# Designing a minibinder against a bacterial DUF2283 protein

A phenylalanine projects from a helix next to a β-strand in the target, a bacterial DUF2283 domain-containing protein. Together, that helix and strand form the site for a 69-residue minibinder.

Target sequence: MSPRKQPIGFEISTSARDDGTIEAVYIYFAHKPVASTREIKGDALLADFDAQGNIIGFEILAPVKFSDILDLVEPPRRAPFEKFVRQAAPPSLVHA

Starting binder: NIPRIYIDGEGMTMEELIAEAERLAREWAEENGGPYEVRYKWDADTNPLEITIIDADGNIIVLFDTVVQ

Computed backbone of the complex, before any changes:
């Protein structure tokens, strides 16, 4: 029996007000219930964890640098995470 | 849960698709008001990119679905 392959996929959700102002960006790379949330960089960057303590996503509520996020991503996911997030995350909240 | 607009993104890069989705969302918001959400879903193993624009009531406004190179 082959080992079960972990999918490498991402979802980014950008929330905007009626004037187009970006309020928040959410990035998830596992469809698991959030068991806890931890402040990584004040209230600007939060990390979401499953019940086993694995990181499953980020909540970005104020401007952060991309480097603040990438180091928290598991090594096998980093390259595809960087490719996707650098293109899809709004630059007003996620700086290169 | 029925799409109001479906836009075929064939031949577009990921960057072009994201830019087009942001433009459509802004144009829609200028005409209709209200908060909105843009969701980008990408599978790195098979490279499908799905883009959904969702209004405050949960109605899907724009959907792109393509394989990105």
């Amino acid at each position: 029996m082959s080992p079960r392959k972990q999918p490498i996929g991402f979802e980014i959700s950008t929330s905007a007000r009626d004037d187009g102002t970006i309020e928040a960006v959410y990035i998830y790379f596992a469809h698991k219930p959030v068991a806890s949330t931890r402040e990584i960089k004040g209230d600007a960057l939060l990390a979401d964890f499953d019940a086993q303590g694995n990181i499953i996503g980020f909540e970005i509520l104020a401007p952060v640098k991309f480097s603040d996020i990438l180091d928290l991503v598991e090594p096998p996911r980093r390259a595809p995470f960087e490719k996707f997030v650098r293109q899809a995350a709004p630059p007003s909240l996620v700086h290169a | 849960n029925i799409p109001r607009i479906y836009i075929d993104g064939e031949g577009m890069t990921m960057e072009e698709l994201i830019a087009e989705a942001e433009r459509l969302a802004r144009e829609w918001a200028e005409e209709n008001g209200g908060p909105y959400e843009v969701r980008y879903k990408w599978d790195a193993d098979t490279n499908p990119l799905e883009i959904t624009i969702i209004d405050a009531d949960g109605n899907i406004i724009v959907l792109f679905d393509t394989v990105v190179q």

The binder's first strand pairs with the target's strand from I8 to A16, while its first helix lies against the target's F84, Q87 and A88. All structures and binding effects here come from computer predictions of the interface, not from measurements.

Each candidate is compared with the parent sequence, the best design so far. Mutations are always in the binder, and the residues they contact belong to the target.

## 1. E22R

E22, on the binder's first helix, has no steady target contact. What impact is E22R predicted to have on binding strength?

Predicted binding strength increases. R22 hydrogen-bonds to the backbone of the target's Q87, A88 and A89. Arginine's long, positive side chain probably suits the carbonyls exposed at this helix end, to which glutamate cannot donate hydrogen bonds. E22R joins the parent sequence.

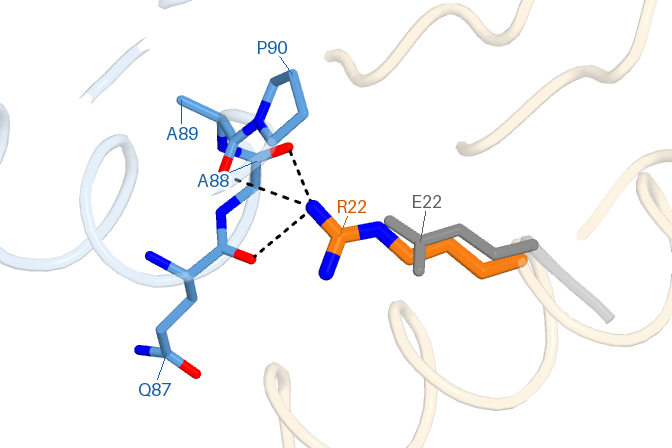
E22R near the target's Q87, A88, A89 and P90, with the old side chain gray, the new one orange and target residues blue. Here and below, any dashes link polar atoms that lie close in one sampled model; a bond that most other predictions lack is treated as absent in the text.

## 2. I7A, V38I, K41R

Loop residue I7 makes no lasting contact. On the pairing strand, V38 forms backbone hydrogen bonds with the target's T14, and K41 rests against E11. What affinity change is expected from I7A, V38I and K41R?

An increase is expected. A7 stays off the target, I38 remains paired with T14, and R41 adds a salt bridge to E11. That bridge is a plausible contributor, though no mutation is isolated. All three are carried forward.

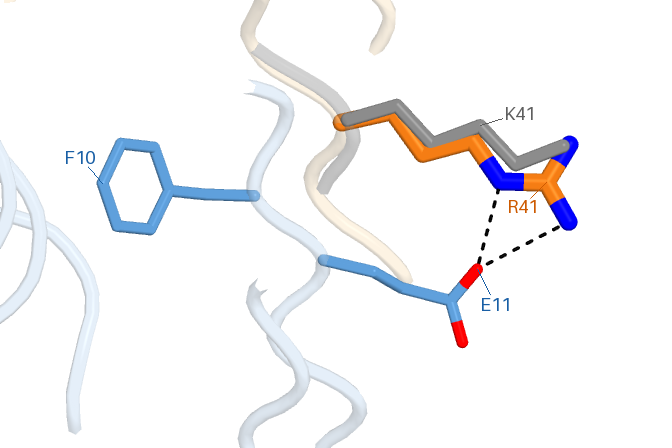
K41R beside the target's F10 and E11.

## 3. G34I, E37P, Y40F

Loop residue G34 grazes the target's D18. On the strand, E37 hydrogen-bonds to S13, while Y40 pairs with I12 and packs against I12, F84 and A88. With G34I, E37P and Y40F, does predicted binding go down?

Yes, it drops sharply, and the model cannot place the binder reliably. Proline may disrupt the strand, or isoleucine may strain a loop that needs glycine's flexibility, but there are no dependable contacts to check. The parent sequence stands.

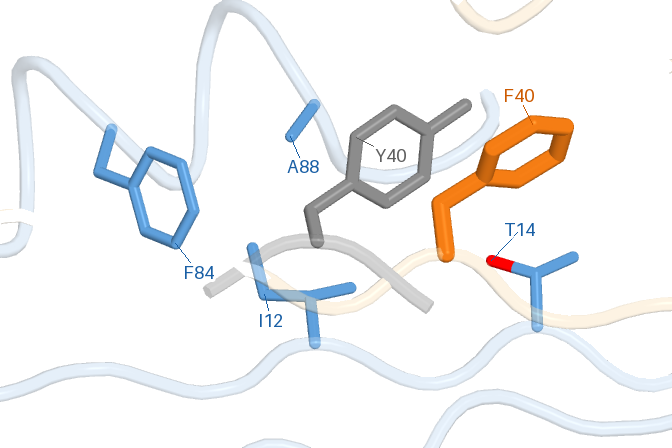
Y40F, laid onto the earlier design's pose, with the target's I12, T14, F84 and A88.

## 4. E15G, Y36F, Y40E

Helix residue E15 has a hydrogen bond involving backbone with the target's Q87. Y36 pairs with and leans on A16, and Y40 spans I12, F84 and A88. Do E15G, Y36F and Y40E leave the target bound more firmly in the model?

No, less firmly. G15 loses its contact, F36 behaves like tyrosine, and E40 keeps I12 but loses F84 and A88. The pose shifts, and the binder's M14 leaves the target helix. A charge in this hydrophobic patch is a likely cost, as is glycine in a helix. None is kept.

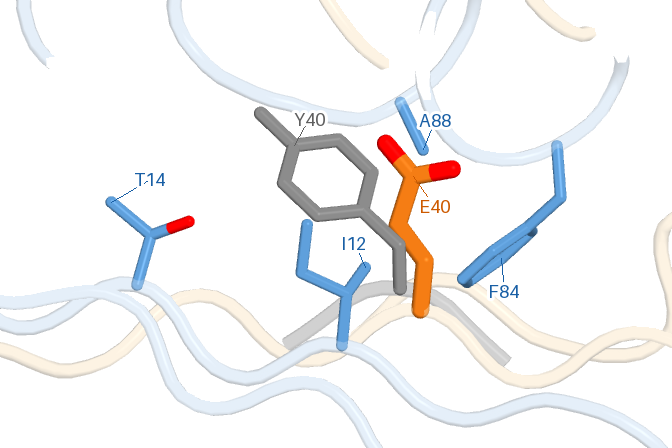
Y40E among the target's I12, T14, F84 and A88.

## 5. R22H, G34E, Y36N

R22 bonds to the end of the target helix, G34 brushes D18, and Y36 pairs with A16. Are R22H, G34E and Y36N predicted to improve or worsen binding?

They worsen it greatly in the prediction. H22 has no steady contact, E34 only skims R17 and G20, and N36 loses the backbone pairing with A16. Weakened holds on both helix and strand probably add up. The candidate is dropped.

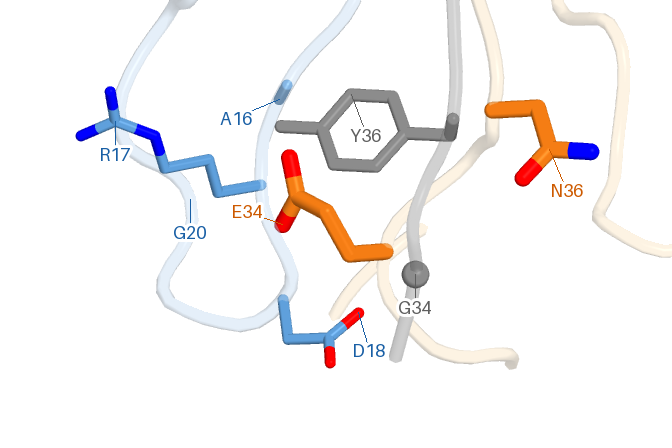
Y36N and G34E near the target's A16, R17, D18 and G20.

## 6. I38V, Y40F, W42Y

I38, Y40 and W42 pair with the target's T14, I12 and F10. Y40 also packs against I12, F84 and A88, and W42 against F10, P80 and F84. How do I38V, Y40F and W42Y affect computed binding strength?

Computed binding strength decreases. Backbone pairing survives, but F40 loses its packing with I12, and Y42 packs only against F84. The smaller side chains seem to fill the space between target strand and helix less well. The parent sequence is unchanged.

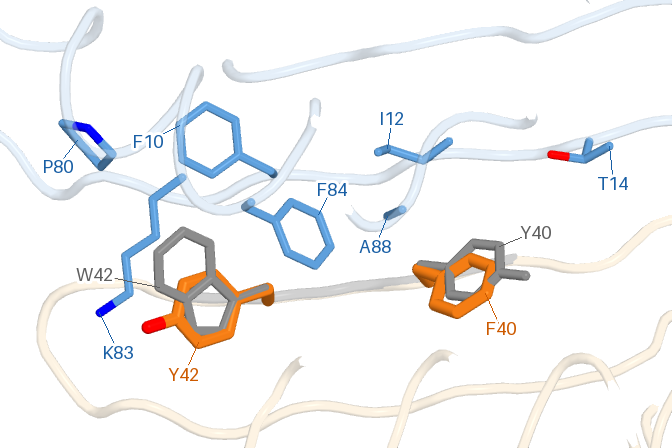
Y40F and W42Y with the target's F10, I12, P80, F84 and A88.

## 7. M14L, P35Y, W42Y, L49F

Helix residue M14 touches the target's F84 and Q87, loop residue P35 touches R17, W42 covers F10, P80 and F84, and L49, on the second strand, meets F84. What affinity change is expected from M14L, P35Y, W42Y and L49F?

A large decrease is expected. L14, Y42 and F49 keep their predecessors' partners, while Y35 trades R17 for S15 and A16. The contacts do not explain so large a loss, though reshaping several side chains around F84 may spoil the fit. None is retained.

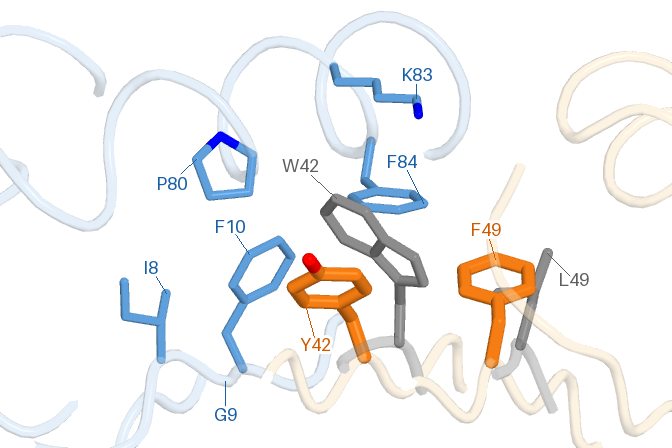
W42Y and L49F near the target's F10, P80, K83 and F84.

## 8. I18L, R22I, P35A

Helix residue I18 sits against the target's Q87 and A88, R22 bonds to the backbone there, and P35 rests on R17. With I18L, R22I and P35A, does modelled binding go down?

Yes, it falls steeply. L18 and A35 keep the same partners, but I22 has no side-chain hydrogen-bond donor and loses contact. That is the most visible cost, although the other mutations may contribute. The parent sequence stays.

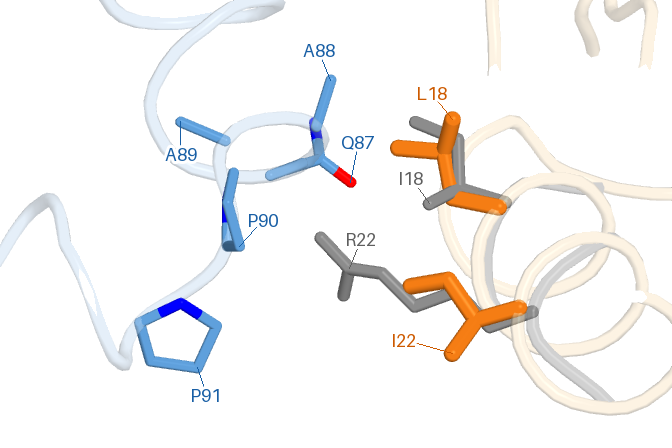
I18L and R22I beside the target's Q87, A88, A89, P90 and P91.

## 9. I38H

I38 pairs through its backbone with the target's T14. Is the target predicted to be held more firmly with I38H?

No, far less firmly. H38 still pairs with T14, but the binder's R22 loses its bonds to Q87 and A89, and its E37 stops packing against S13. Valine and isoleucine are β-branched and favor strands, so a polar ring here may unsettle the surrounding structure. I38 is retained.

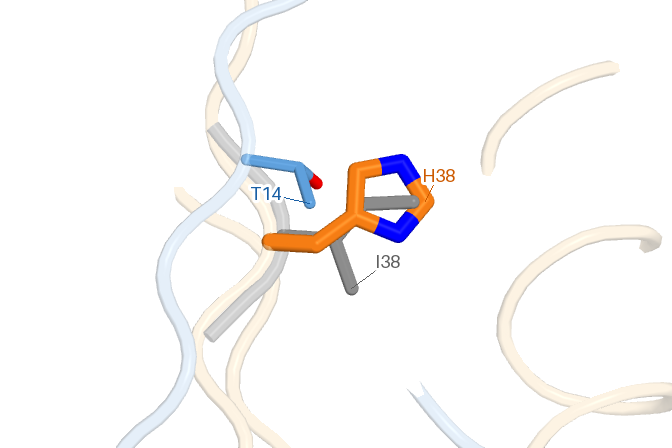
I38H opposite the target's T14.

## 10. R22E, Y36E, Y40F

R22 engages the end of the target helix, Y36 lies on A16, and Y40 contacts I12, F84 and A88. Do R22E, Y36E and Y40F improve or worsen predicted binding?

They worsen it considerably. E22 loses the hydrogen bonds, and E36 pairs with A16 without packing against it. F40 keeps tyrosine's partners, and the binder's R39 gains a salt bridge to E11. Reversing the mutation from candidate 1 probably explains part of the loss. None is adopted.

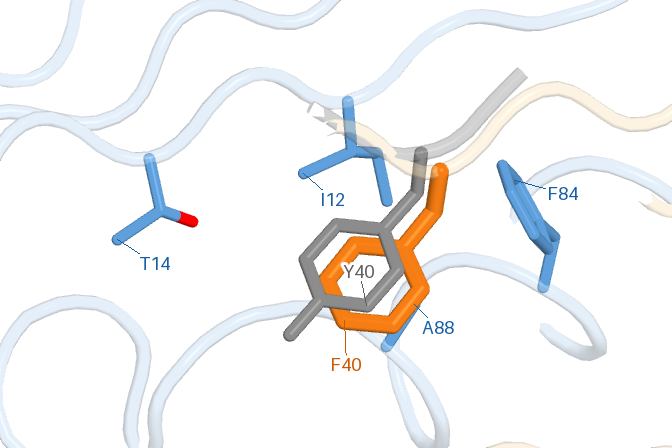
Y40F with the target's I12, T14, F84 and A88.

## 11. I5V

I5 is a loop residue without a steady target contact. What impact does I5V have on predicted binding strength?

Predicted binding strength is essentially unaffected. V5 also stays clear of the target, so trimming a methyl group here probably matters little. The parent sequence keeps I5.

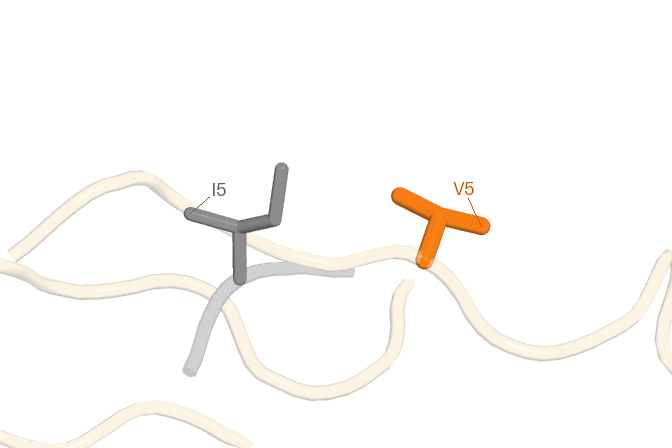
I5V, with the old binder laid onto the new pose and no target residue close enough to draw.

## 12. D8E, A29R, P48R

D8 in a loop, A29 on the first helix and P48 on the second strand all lack steady target contacts. What affinity change is expected from D8E, A29R and P48R?

An increase is expected. E8 and R48 remain off the target, while R29 reaches D19 and G20. A long, positive side chain plausibly suits this acidic loop, though its share of the gain is unknown. All three enter the parent sequence.

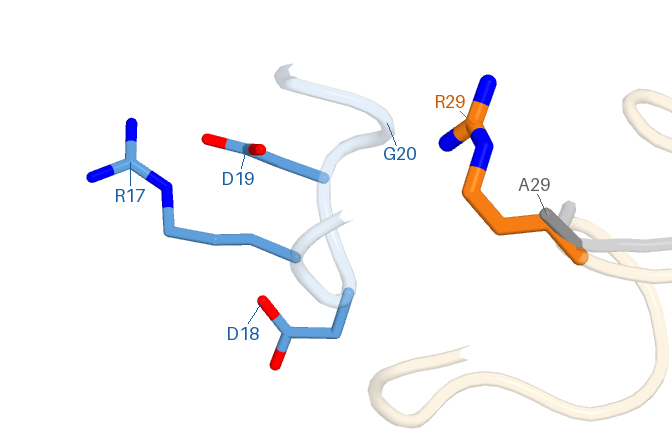
A29R beside the target's R17, D18, D19 and G20.

## 13. Y36T, R41W, W42L

Y36 packs against the target's A16, R41 forms a salt bridge with E11, and W42 contacts F10, P80 and F84. With Y36T, R41W and W42L, does computed binding go down?

Yes, by a wide margin. Backbone pairing holds, but T36 loses its packing and L42 packs only against F84. W41 spreads over G9, F10, E11 and H31 with no salt bridge. That extra surface apparently cannot offset the losses, and the candidate is discarded.

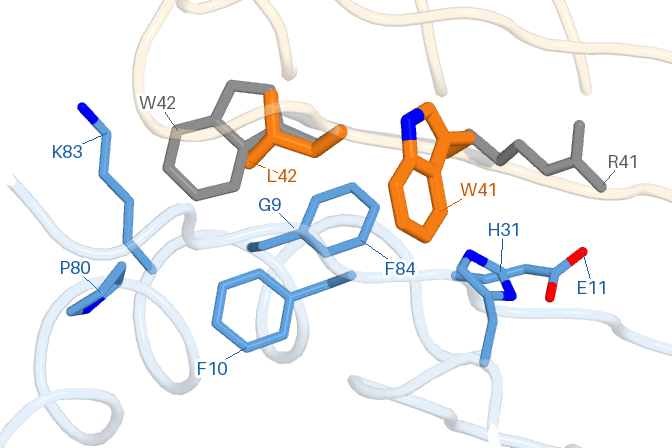
W42L and R41W near the target's F10, E11, H31, P80 and F84.

## 14. I18F

I18 nestles against the target's Q87 and A88. Does I18F leave the target bound more firmly in the model?

No, much less firmly. F18 keeps both partners and adds F84, so lost contacts are not the explanation. The ring may be too bulky for the space between the helices. I18 stays.

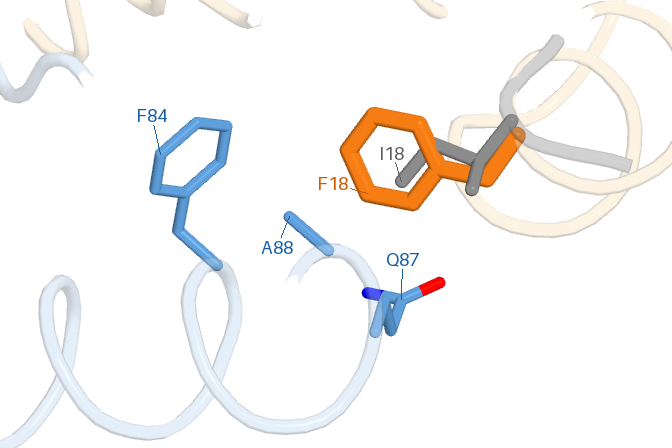
I18F against the target's F84, Q87 and A88.

## 15. R22Y, E37R, R41Q, A44P

In the current parent sequence, R22 bonds to the backbone of the target's A88, E37 hydrogen-bonds to S13, R41 bridges to E11, and loop residue A44 pairs with I8. Are R22Y, E37R, R41Q and A44P predicted to improve or worsen binding?

They are predicted to worsen it. Y22 loses contact, R37 merely packs against S13, and Q41 replaces the salt bridge with a hydrogen bond. P44, lacking an amide hydrogen, touches F10 but no longer pairs with I8. Any of these changes could contribute, and none is kept.

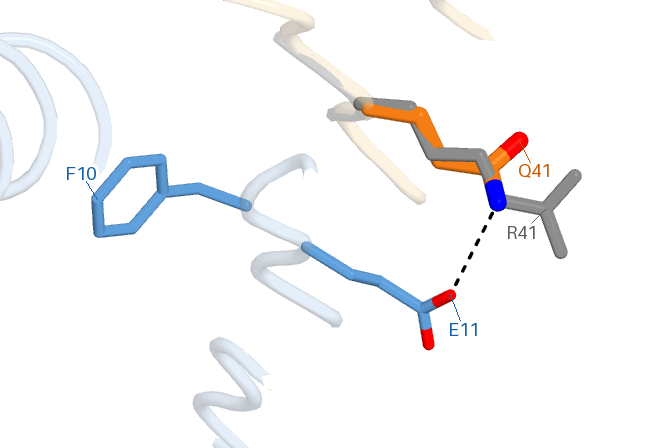
R41Q beside the target's F10 and E11.

## 16. R22F, E37A, R41E

R22, E37 and R41 make polar contacts with the target's A88, S13 and E11, respectively. How do R22F, E37A and R41E affect modelled binding strength?

Modelled binding strength decreases. F22 has no steady contact, A37 only grazes the strand, and E41 puts a negative charge near E11. Repulsion and lost hydrogen bonds probably share the blame. The parent sequence holds.

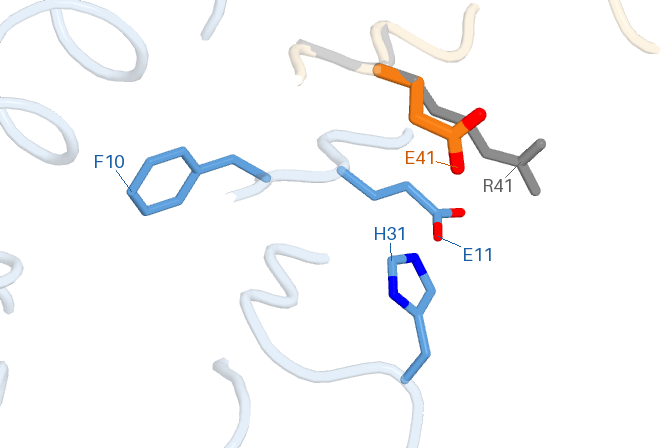
R41E near the target's F10, E11 and H31.

## 17. A44V

A44 pairs with the target's I8 and packs against it. What affinity change is expected from A44V?

The model shows none to speak of. V44 preserves the pairing and also touches F10 and P80. There seems to be room at this edge, but little reward for filling it. A44 remains.

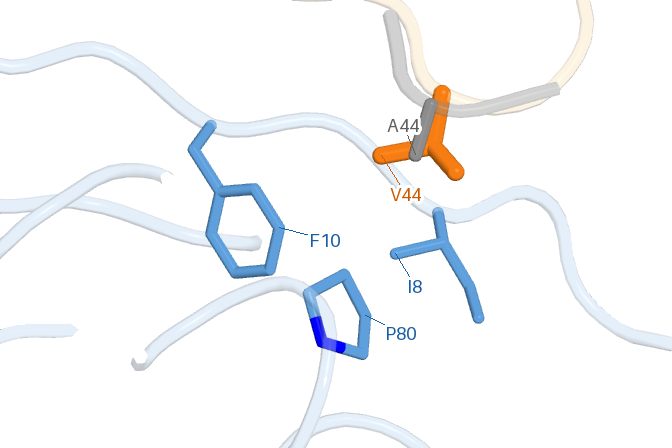
A44V with the target's I8, F10 and P80.

## 18. A25V, I60E, T66V, V68L

A25 on the first helix, I60 and T66 on the third strand, and V68 in the tail have no steady target contacts. With A25V, I60E, T66V and V68L, does predicted binding go down?

No, it goes up. None of the new residues makes a steady contact either, so the interface offers no direct explanation. They may stabilize the binder's own fold. All four are carried forward.

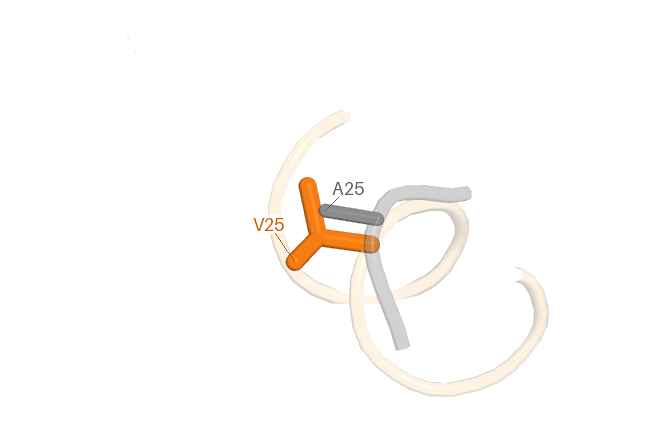
A25V, with no target residue close enough to draw.

## What the target wants from a binder

Candidate 18 is the best overall, combining its mutations with those of candidates 1, 2 and 12. It has a confidently modelled interface and is predicted to bind far better than the starting design.

Final binder: NIPRIYAEGEGMTMEELIAEARRLVREWREENGGPYEIRYRWDADTNRLEITIIDADGNEIVLFDVVLQ

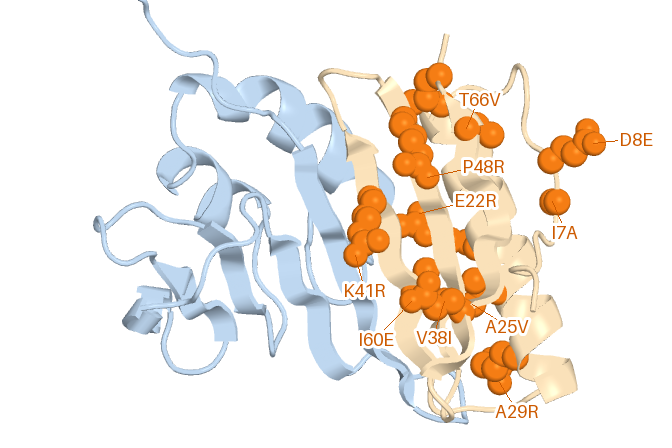
The final complex, with the target pale blue, the binder pale orange and side chains that differ from the start as orange spheres.

The predictions favor a continuous strand pairing, from binder positions 36, 38, 40, 42 and 44 to the target's A16, T14, I12, F10 and I8. They favor an aromatic ring at 36 and a β-branched residue at 38. The binder's M14, Y40, W42 and L49 enclose the target's F84, while a compact isoleucine at 18 fits against Q87 and A88.

Around that hydrophobic center, the predictions favor arginines: at 22 for the backbone at the end of the target helix, at 41 for E11, and at 29 for the loop at D19 and G20. Only the gain at 22 is shown in isolation.

The clearest things to avoid are histidine at 38 and phenylalanine at 18, each of which alone sharply weakens predicted binding. Combined mutations also argue against replacing R22, shrinking W42, putting glutamate at 40 or 41, and placing proline along the pairing segment.